# Minibinder mutations at the surface of YtxJ

The binder covers a patch of loops and adjoining helix on the bacillithiol system redox-active protein YtxJ. A short cysteine-proline-isoleucine stretch offers nonpolar surface, with arginines, histidines and serines nearby.

Target sequence: MKTLTRINTIEQLNDGIALSSEAPLLLFKHSTRCPISAHAYKEVSAYLQDSPADEVNYSIIYVVEDRSVSLEAADRLGVRHESPQVILVKNGTPVWHTSHSQITSSGLSSVLSES

Starting sequence of the 74-residue helical minibinder: SEEEERIAFIIEDLKRAIRSQVEFEMRKRGAEKDRKVRKELYRKLFAIYAAFLRKLGDERLLALFKEWVEEVVQ

In silico complex, binder last:
């Protein structure tokens, strides 16, 4: 069982991206104003409650409340902003991302399973 | 203003999410070029989102969403 760590400052974002060289960062962009994002939140939560990958750092950005951080993440990573959106970051580089209805617990399990 | 920028940010996110879900459903049904099916899907999603936004109580956001709905159903 794991929980999402909120990133709400530029410094926290930069630290999270830098630490992705030690363990992957799964970054979840969530909108409190969107029913599709509410569903994605449930999918991410279900994944985290049922045998999530241990060597991954799981973080959330609230895109409305922390808009500047959310936009900085898009700029730093070179990934067009969407919400809901998940981005998998390794060594400071986005290696996978998906958005909207494609965010599912099974998809997360598949991508984050060891290879 | 900052509030106007925040609302514009939110509405653009909503537009993309709705378009993405409509296109996903159209593809799933093999109906990518069926304008009647596309409009029906938009209408269903618009009802869901309008109800959600009304519960939030943000009058300006709801008004902008409704303006977009009128553009789409045209």
């Amino acid at each position: 069982m794991k929980t999402l760590t909120r990133i709400n400052t530029i410094e926290q974002l930069n630290d999270g991206i830098a630490l992705s060289s030690e363990a992957p960062l799964l970054l979840f962009k969530h909108s409190t104003r969107c029913p599709i994002s509410a569903h994605a939140y449930k999918e991410v939560s279900a994944y985290l409650q049922d045998s999530p990958a241990d060597e991954v750092n799981y973080s959330i950005i609230y895109v409305v409340e922390d808009r500047s951080v959310s936009l900085e993440a898009a700029d730093r990573l070179g990934v067009r902003h969407e919400s809901p959106q998940v981005i998998l970051v390794k060594n400071g580089t986005p290696v996978w991302h998906t958005s909207h209805s494609q965010i599912t617990s099974s998809g997360l399990s598949s991508v984050l399973s060891e290879s | 203003s900052e509030e106007e920028e925040r609302i514009a940010f939110i509405i653009e996110d909503l537009k993309r999410a709705i378009r993405s879900q409509v296109e996903f459903e159209m593809r799933k049904r093999g109906a990518e070029k069926d304008r009647k099916v596309r409009k029906e899907l938009y209408r269903k999603l618009f009802a869901i989102y309008a109800a959600f936004l009304r519960k939030l109580g943000d009058e300006r956001l709801l008004a902008l969403f409704k303006e977009w709905v009128e553009e789409v159903v045209q």

At the start, binder helix 1 reaches from target Arg67 past His81 to His100, while helix 2 covers the target segment from Arg33 to Ile36. No measurements underlie these structures or binding outcomes; all are computed predictions.

## Target Arg33 to Ile36 and the Ser101 edge

Trial 1. Were the binder to take on D58E+Q74R, the predicted result would be a large improvement in binding. In a binder loop, Asp58 has no lasting contact, whereas Glu58 lies against target Arg33 and forms a salt bridge, plausibly because the extra methylene brings its carboxylate within reach. Binder Ile48 also gains contact with target Pro35. The binder's terminal position 74 stays unengaged, so Glu58 is the likelier contributor, though it is not tested alone. Both mutations carry forward.

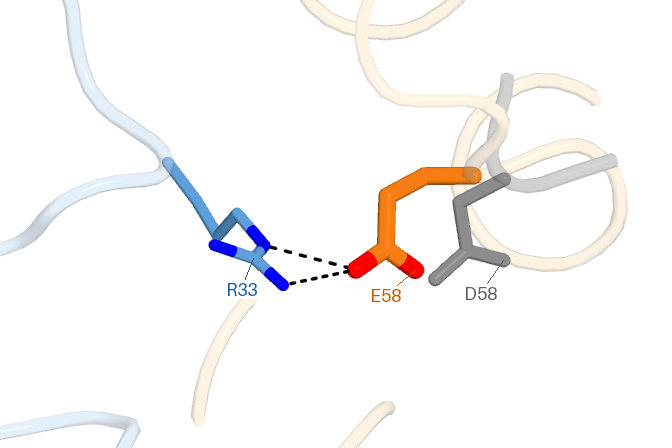
D58E beside target Arg33, with the old side chain gray, the new one orange and the target blue. Here and below, any dashes link polar atoms that lie close in one sampled model; the text counts only contacts that most of the models share.

Trial 2. What is modeled here is F24L+Y49F, and it appears to enhance binding. On binder helix 2, Phe49 keeps the tyrosine's packing against target Cys34, Pro35 and Ile36 but gives up a hydrogen bond to the Ile36 backbone. This nonpolar patch may prefer a ring without a hydroxyl. On helix 1, Leu24 only grazes target Ser101 and Gln102, where Phe24 rested on Ser101. Binder Phe52 and Leu53 gain contact with target Ala38 and Arg33, respectively, while binder Asp13 loses its hydrogen bond to target Ser83. This variant becomes the running best.

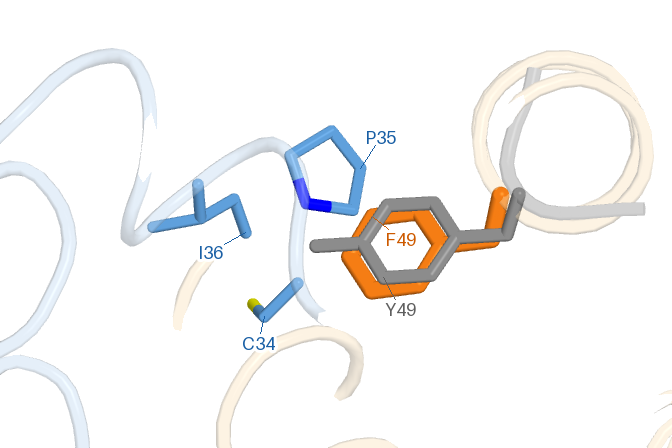
Y49F with target Cys34, Pro35 and Ile36.

Trial 3. Per the model, L24F+M26L probably leaves recognition of the target intact. Binder Phe24 regains its contact with target Ser101, and position 26 stays off the interface as either residue. Restoring the ring brings no evident change, which suggests that Y49F matters more in trial 2. The running best stands.

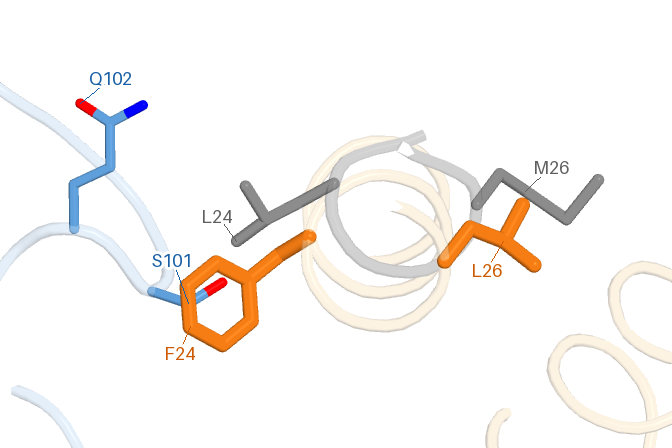
L24F+M26L with target Ser101 and Gln102.

## Around target His81 and Ile36

Trial 4. Introduced into the binder, F9A+L24N gives a predicted affinity that is severely compromised. Binder Phe9 normally nestles among target Val63, Arg67, Leu71 and His81, a space that alanine's methyl cannot fill. Losing the ring seems more consequential than replacing the peripheral Leu24, but the variant has no reliable placement on the target, and the mutations are not separated. Neither is kept.

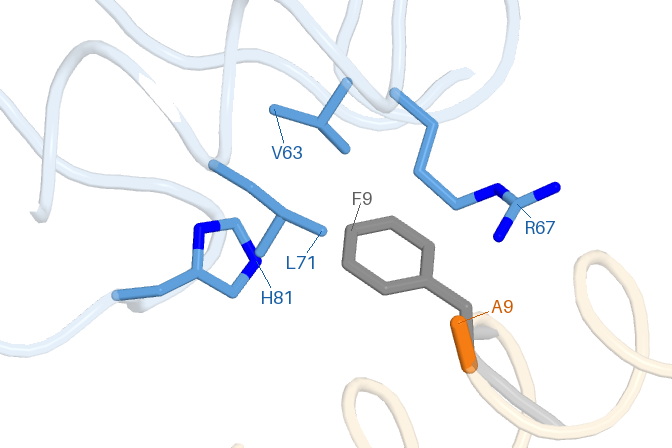
F9A laid onto the earlier design's pose, with target Val63, Arg67, Leu71 and His81.

Trial 5. With Q21L+F49I, the expected result would be a large loss of binding. In the running best, binder Gln21 touches target Ile36 and hydrogen-bonds to Ser101, a bond that leucine's side chain cannot make. Branched isoleucine may also cover target Cys34 to Ile36 less well than the flat ring of binder Phe49. The modeled complex is too uncertain to confirm either idea, and the pair is dropped.

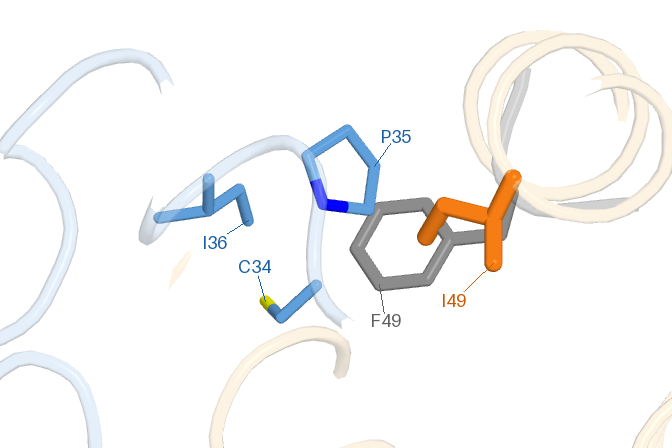
F49I laid onto the earlier design's pose, with target Cys34, Pro35 and Ile36.

Trial 6. The modeled change is D13E+F49Y, and it appears to impair binding greatly. On binder helix 1, Glu13 keeps the hydrogen bond to target His81 but leans on that histidine instead of Ser83. Binder Tyr49 covers the same residues as phenylalanine, while Phe52 and Leu53 lose the contacts gained in trial 2. The longer acid may fit poorly, and the hydroxyl may shift helix 2. The running best is unchanged.

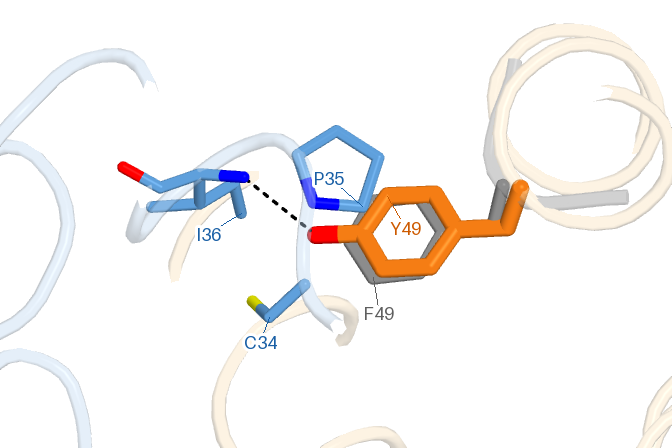
F49Y with target Cys34, Pro35 and Ile36.

Trial 7. According to the model, Q21N+L56Q probably preserves recognition. Binder Asn21, though shorter, still meets target Ile36 and hydrogen-bonds to Ser101. On helix 2, Gln56 lies against target Arg33 as leucine does. Both sites seem to accept a substitute that maintains these contacts, but neither mutation is adopted.

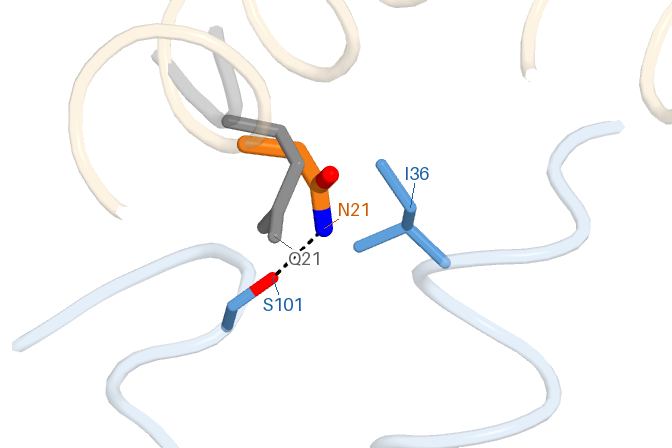
Q21N with target Ile36 and Ser101.

Trial 8. Placed in the binder, R27K+F49Y gives a computed affinity that is reduced. Binder position 27 makes no stable contact either way. Tyr49 still covers target Cys34 to Ile36, but binder Phe52 again loses target Ala38, and binder Gln21 loses its hydrogen bond to target Ser101. A regained bond from binder Asp13 to target Ser83 apparently does not compensate. Together with trials 2 and 6, this points to a cost for the hydroxyl. The pair is set aside.

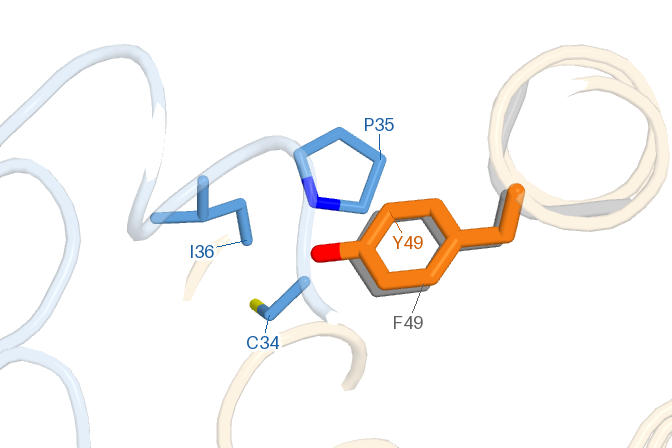
F49Y beside target Cys34, Pro35 and Ile36.

## Early helix 1 and target Val63 to Arg67

Trial 9. Were the binder to carry R6Y+I10F, predicted binding would fall sharply. Tyr6 removes the like-charge encounter between binder Arg6 and target Arg33, and rests on target Val64 and Arg67. Binder Phe10 adds target Ser31 to the isoleucine's contacts with Arg33 and Val64. However, binder Glu2 loses its salt bridge to target Arg67, and binder Phe9 and Phe52 lose target Val63 and Ala38, respectively. The added bulk may unseat neighboring side chains. Neither mutation is kept.

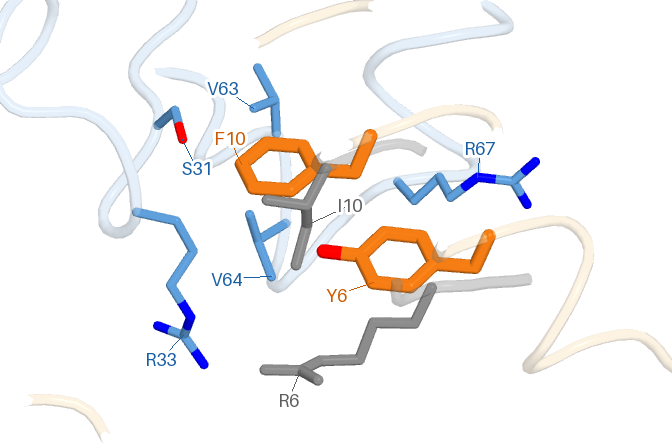
R6Y+I10F with target Ser31, Arg33, Val63, Val64 and Arg67.

Trial 10. Modeled in this case is F9Y+L14F, which appears to leave binding about the same. Binder Tyr9 retains the phenylalanine's packing and adds hydrogen bonds to target Ser70 and the Val63 backbone. Binder Phe14 reaches target Arg33 as well as Cys34, the leucine's partner, while binder Gln21 slips off target Ile36. The new bonds may only repay the cost of taking a hydroxyl out of water. The running best stands.

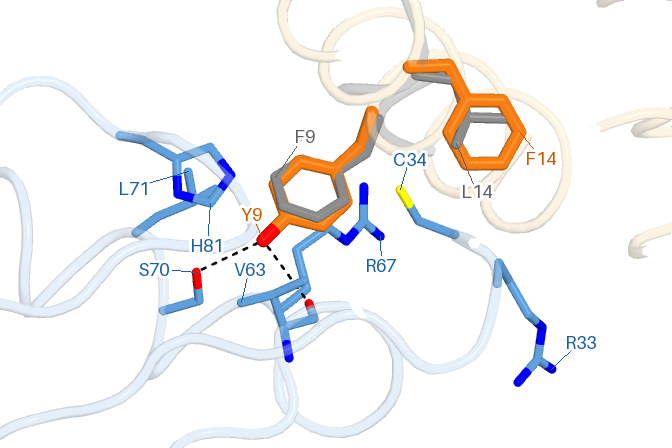
F9Y+L14F with target Arg33, Cys34, Val63, Arg67, Ser70, Leu71 and His81.

Trial 11. Per the model, E2Q+L24Y probably has little effect on recognition. Neutral binder Gln2 only brushes target Arg67, giving up the glutamate's salt bridge, and binder Tyr24 scarcely reaches target Ser101, much like leucine. A charge pair at the tip of a helix may be worth little because water competes for both partners. The mutations are not carried forward.

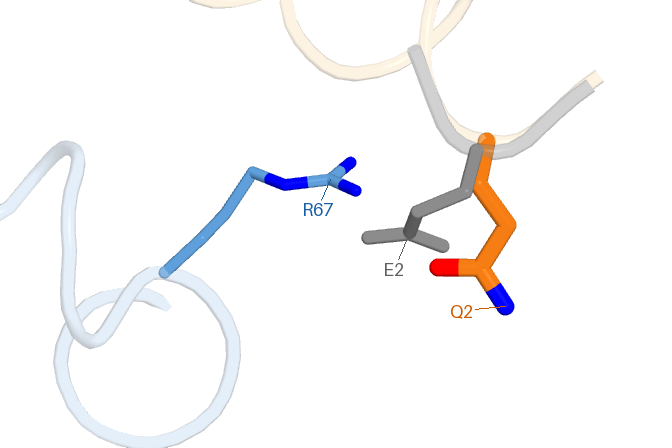
E2Q with target Arg67.

## Around target Pro35 and Ser83

Trial 12. Introduced together, L24F+F52H give a predicted affinity that is roughly conserved. Binder His52 keeps the phenylalanine's contacts with target Arg33 and Pro35, trading those with Cys34 and Ala38 for a hydrogen bond to the Thr32 backbone. Binder Phe24 again rests on target Ser101, which loses its bond to binder Gln21. The new polar contact may offset the reduced packing. The running best is retained.

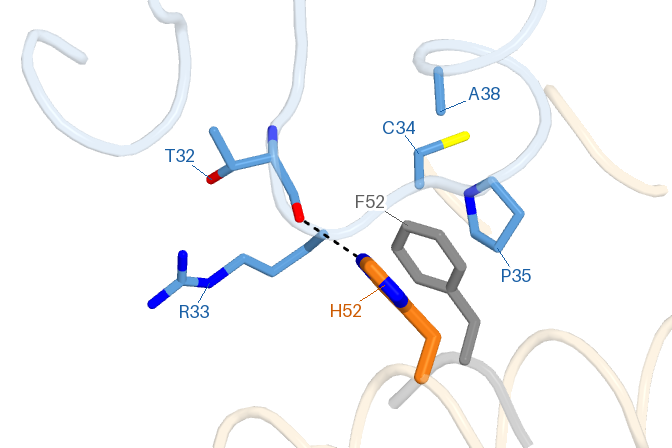
F52H with target Thr32, Arg33, Cys34, Pro35 and Ala38.

Trial 13. Should the binder take on R6Y+F49E, a large loss of binding is predicted. Binder Glu49 touches only target Pro35, abandoning Cys34 and Ile36, and a carboxylate is a poor match for that nonpolar surface. Binder Tyr6 replaces the charge repulsion with a hydrogen bond to target Arg33 and touches Val64. As in trial 9, binder Glu2 and Phe52 lose target Arg67 and Ala38. Both trials include R6Y, so the loss cannot be assigned to Glu49 alone. Both mutations are dropped.

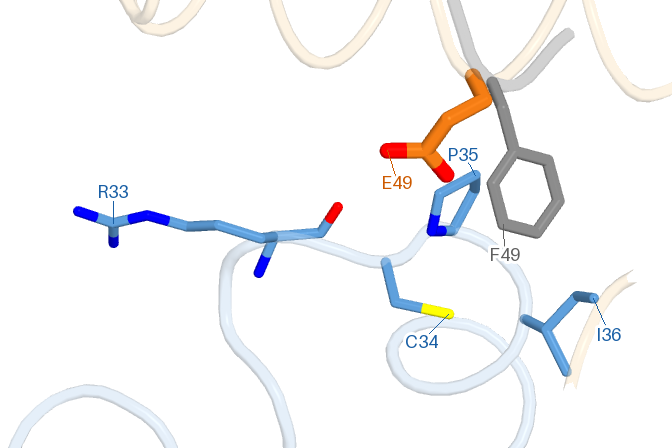
F49E with target Arg33, Cys34, Pro35 and Ile36.

Trial 14. When D13T+Q21N is modeled, it appears to impair binding severely. No dependable bound arrangement emerges, so the new contacts are unknown. Since Q21N is tolerated in trial 7, suspicion falls on D13T. Binder Asp13 hydrogen-bonds to target His81 and sits against Ser83, a fit that neutral, branched threonine may not reproduce. The running best stays.

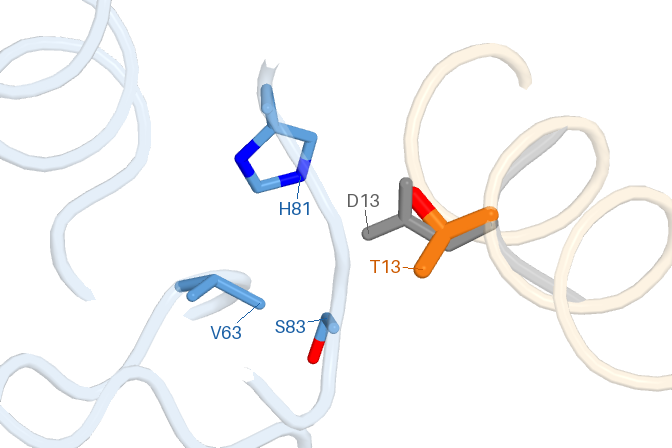
D13T laid onto the earlier design's pose, with target Val63, His81 and Ser83.

Trial 15. In the model, M26L+F49H probably leaves recognition intact. Binder His49 holds target Pro35 and Ile36 but not Cys34, and Leu26 remains off the interface. Binder Ala17 gains target His100, while binder Phe52 loses target Ala38, so that last contact seems dispensable. Histidine's flat, compact ring may be an adequate stand-in for phenylalanine. The pair is not adopted.

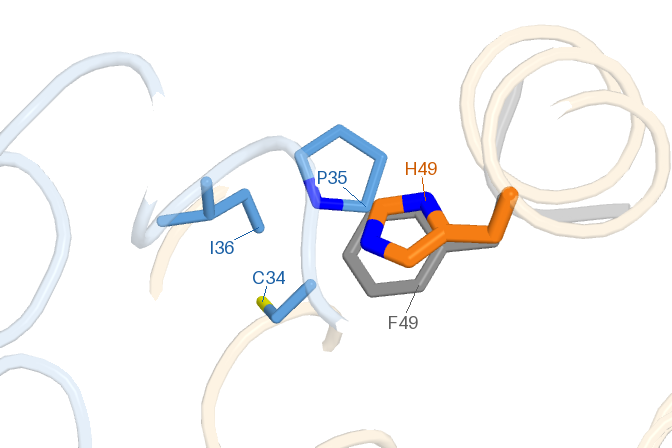
F49H with target Cys34, Pro35 and Ile36.

## Helices 1 and 3 behind the interface

Trial 16. Introduced into the binder, M26L+F65L gives a predicted affinity that is improved. Neither position 26 on helix 1 nor position 65 on helix 3 steadily touches the target, before or after, so contacts do not explain the gain. Altered packing within the binder is one possibility. M26L accompanies no gain in trials 3 and 15, which hints at F65L or the combination. Both carry forward.

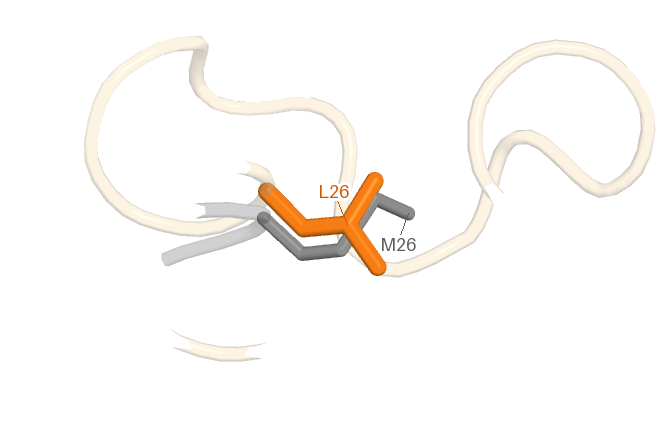
M26L, with no target residue close enough to be drawn.

## The interface as a whole

The overall best design carries F24L+M26L+Y49F+D58E+F65L+Q74R. It is predicted to bind far better than the start, with a confidently modeled interface.

Final sequence: SEEEERIAFIIEDLKRAIRSQVELELRKRGAEKDRKVRKELYRKLFAIFAAFLRKLGEERLLALLKEWVEEVVR

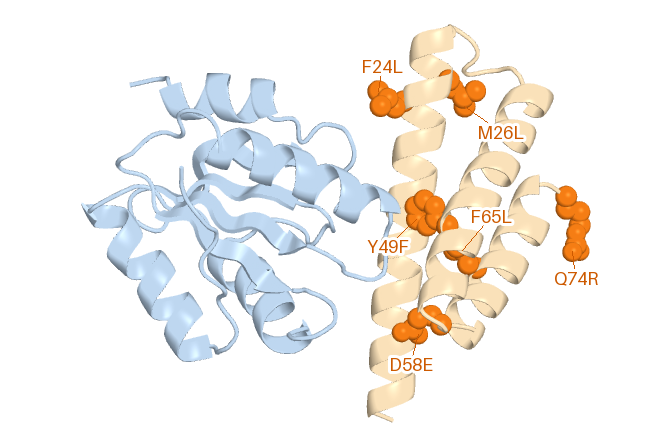
The final complex, with the target pale blue, the binder pale orange and side chains that differ from the start as orange spheres.

On binder helix 1, the predictions favor Phe or Tyr at position 9 against target Val63, Arg67, Leu71 and His81, the short acid Asp13 at target His81, and an amide at position 21 near target Ser101. On helix 2, they favor Phe49 and Phe52 around target Pro35, with histidine tolerated at either one. In the following loop, they favor an acid long enough to reach target Arg33, as Glu58 does. Binder positions 2, 14, 24 and 56 allow some variation, and positions away from the target can matter too.

Although the evidence comes from paired mutations, the predictions argue against removing the ring at binder position 9, replacing Asp13 with Glu or Thr, placing large rings at both 6 and 10, or putting Tyr, Ile or Glu at 49.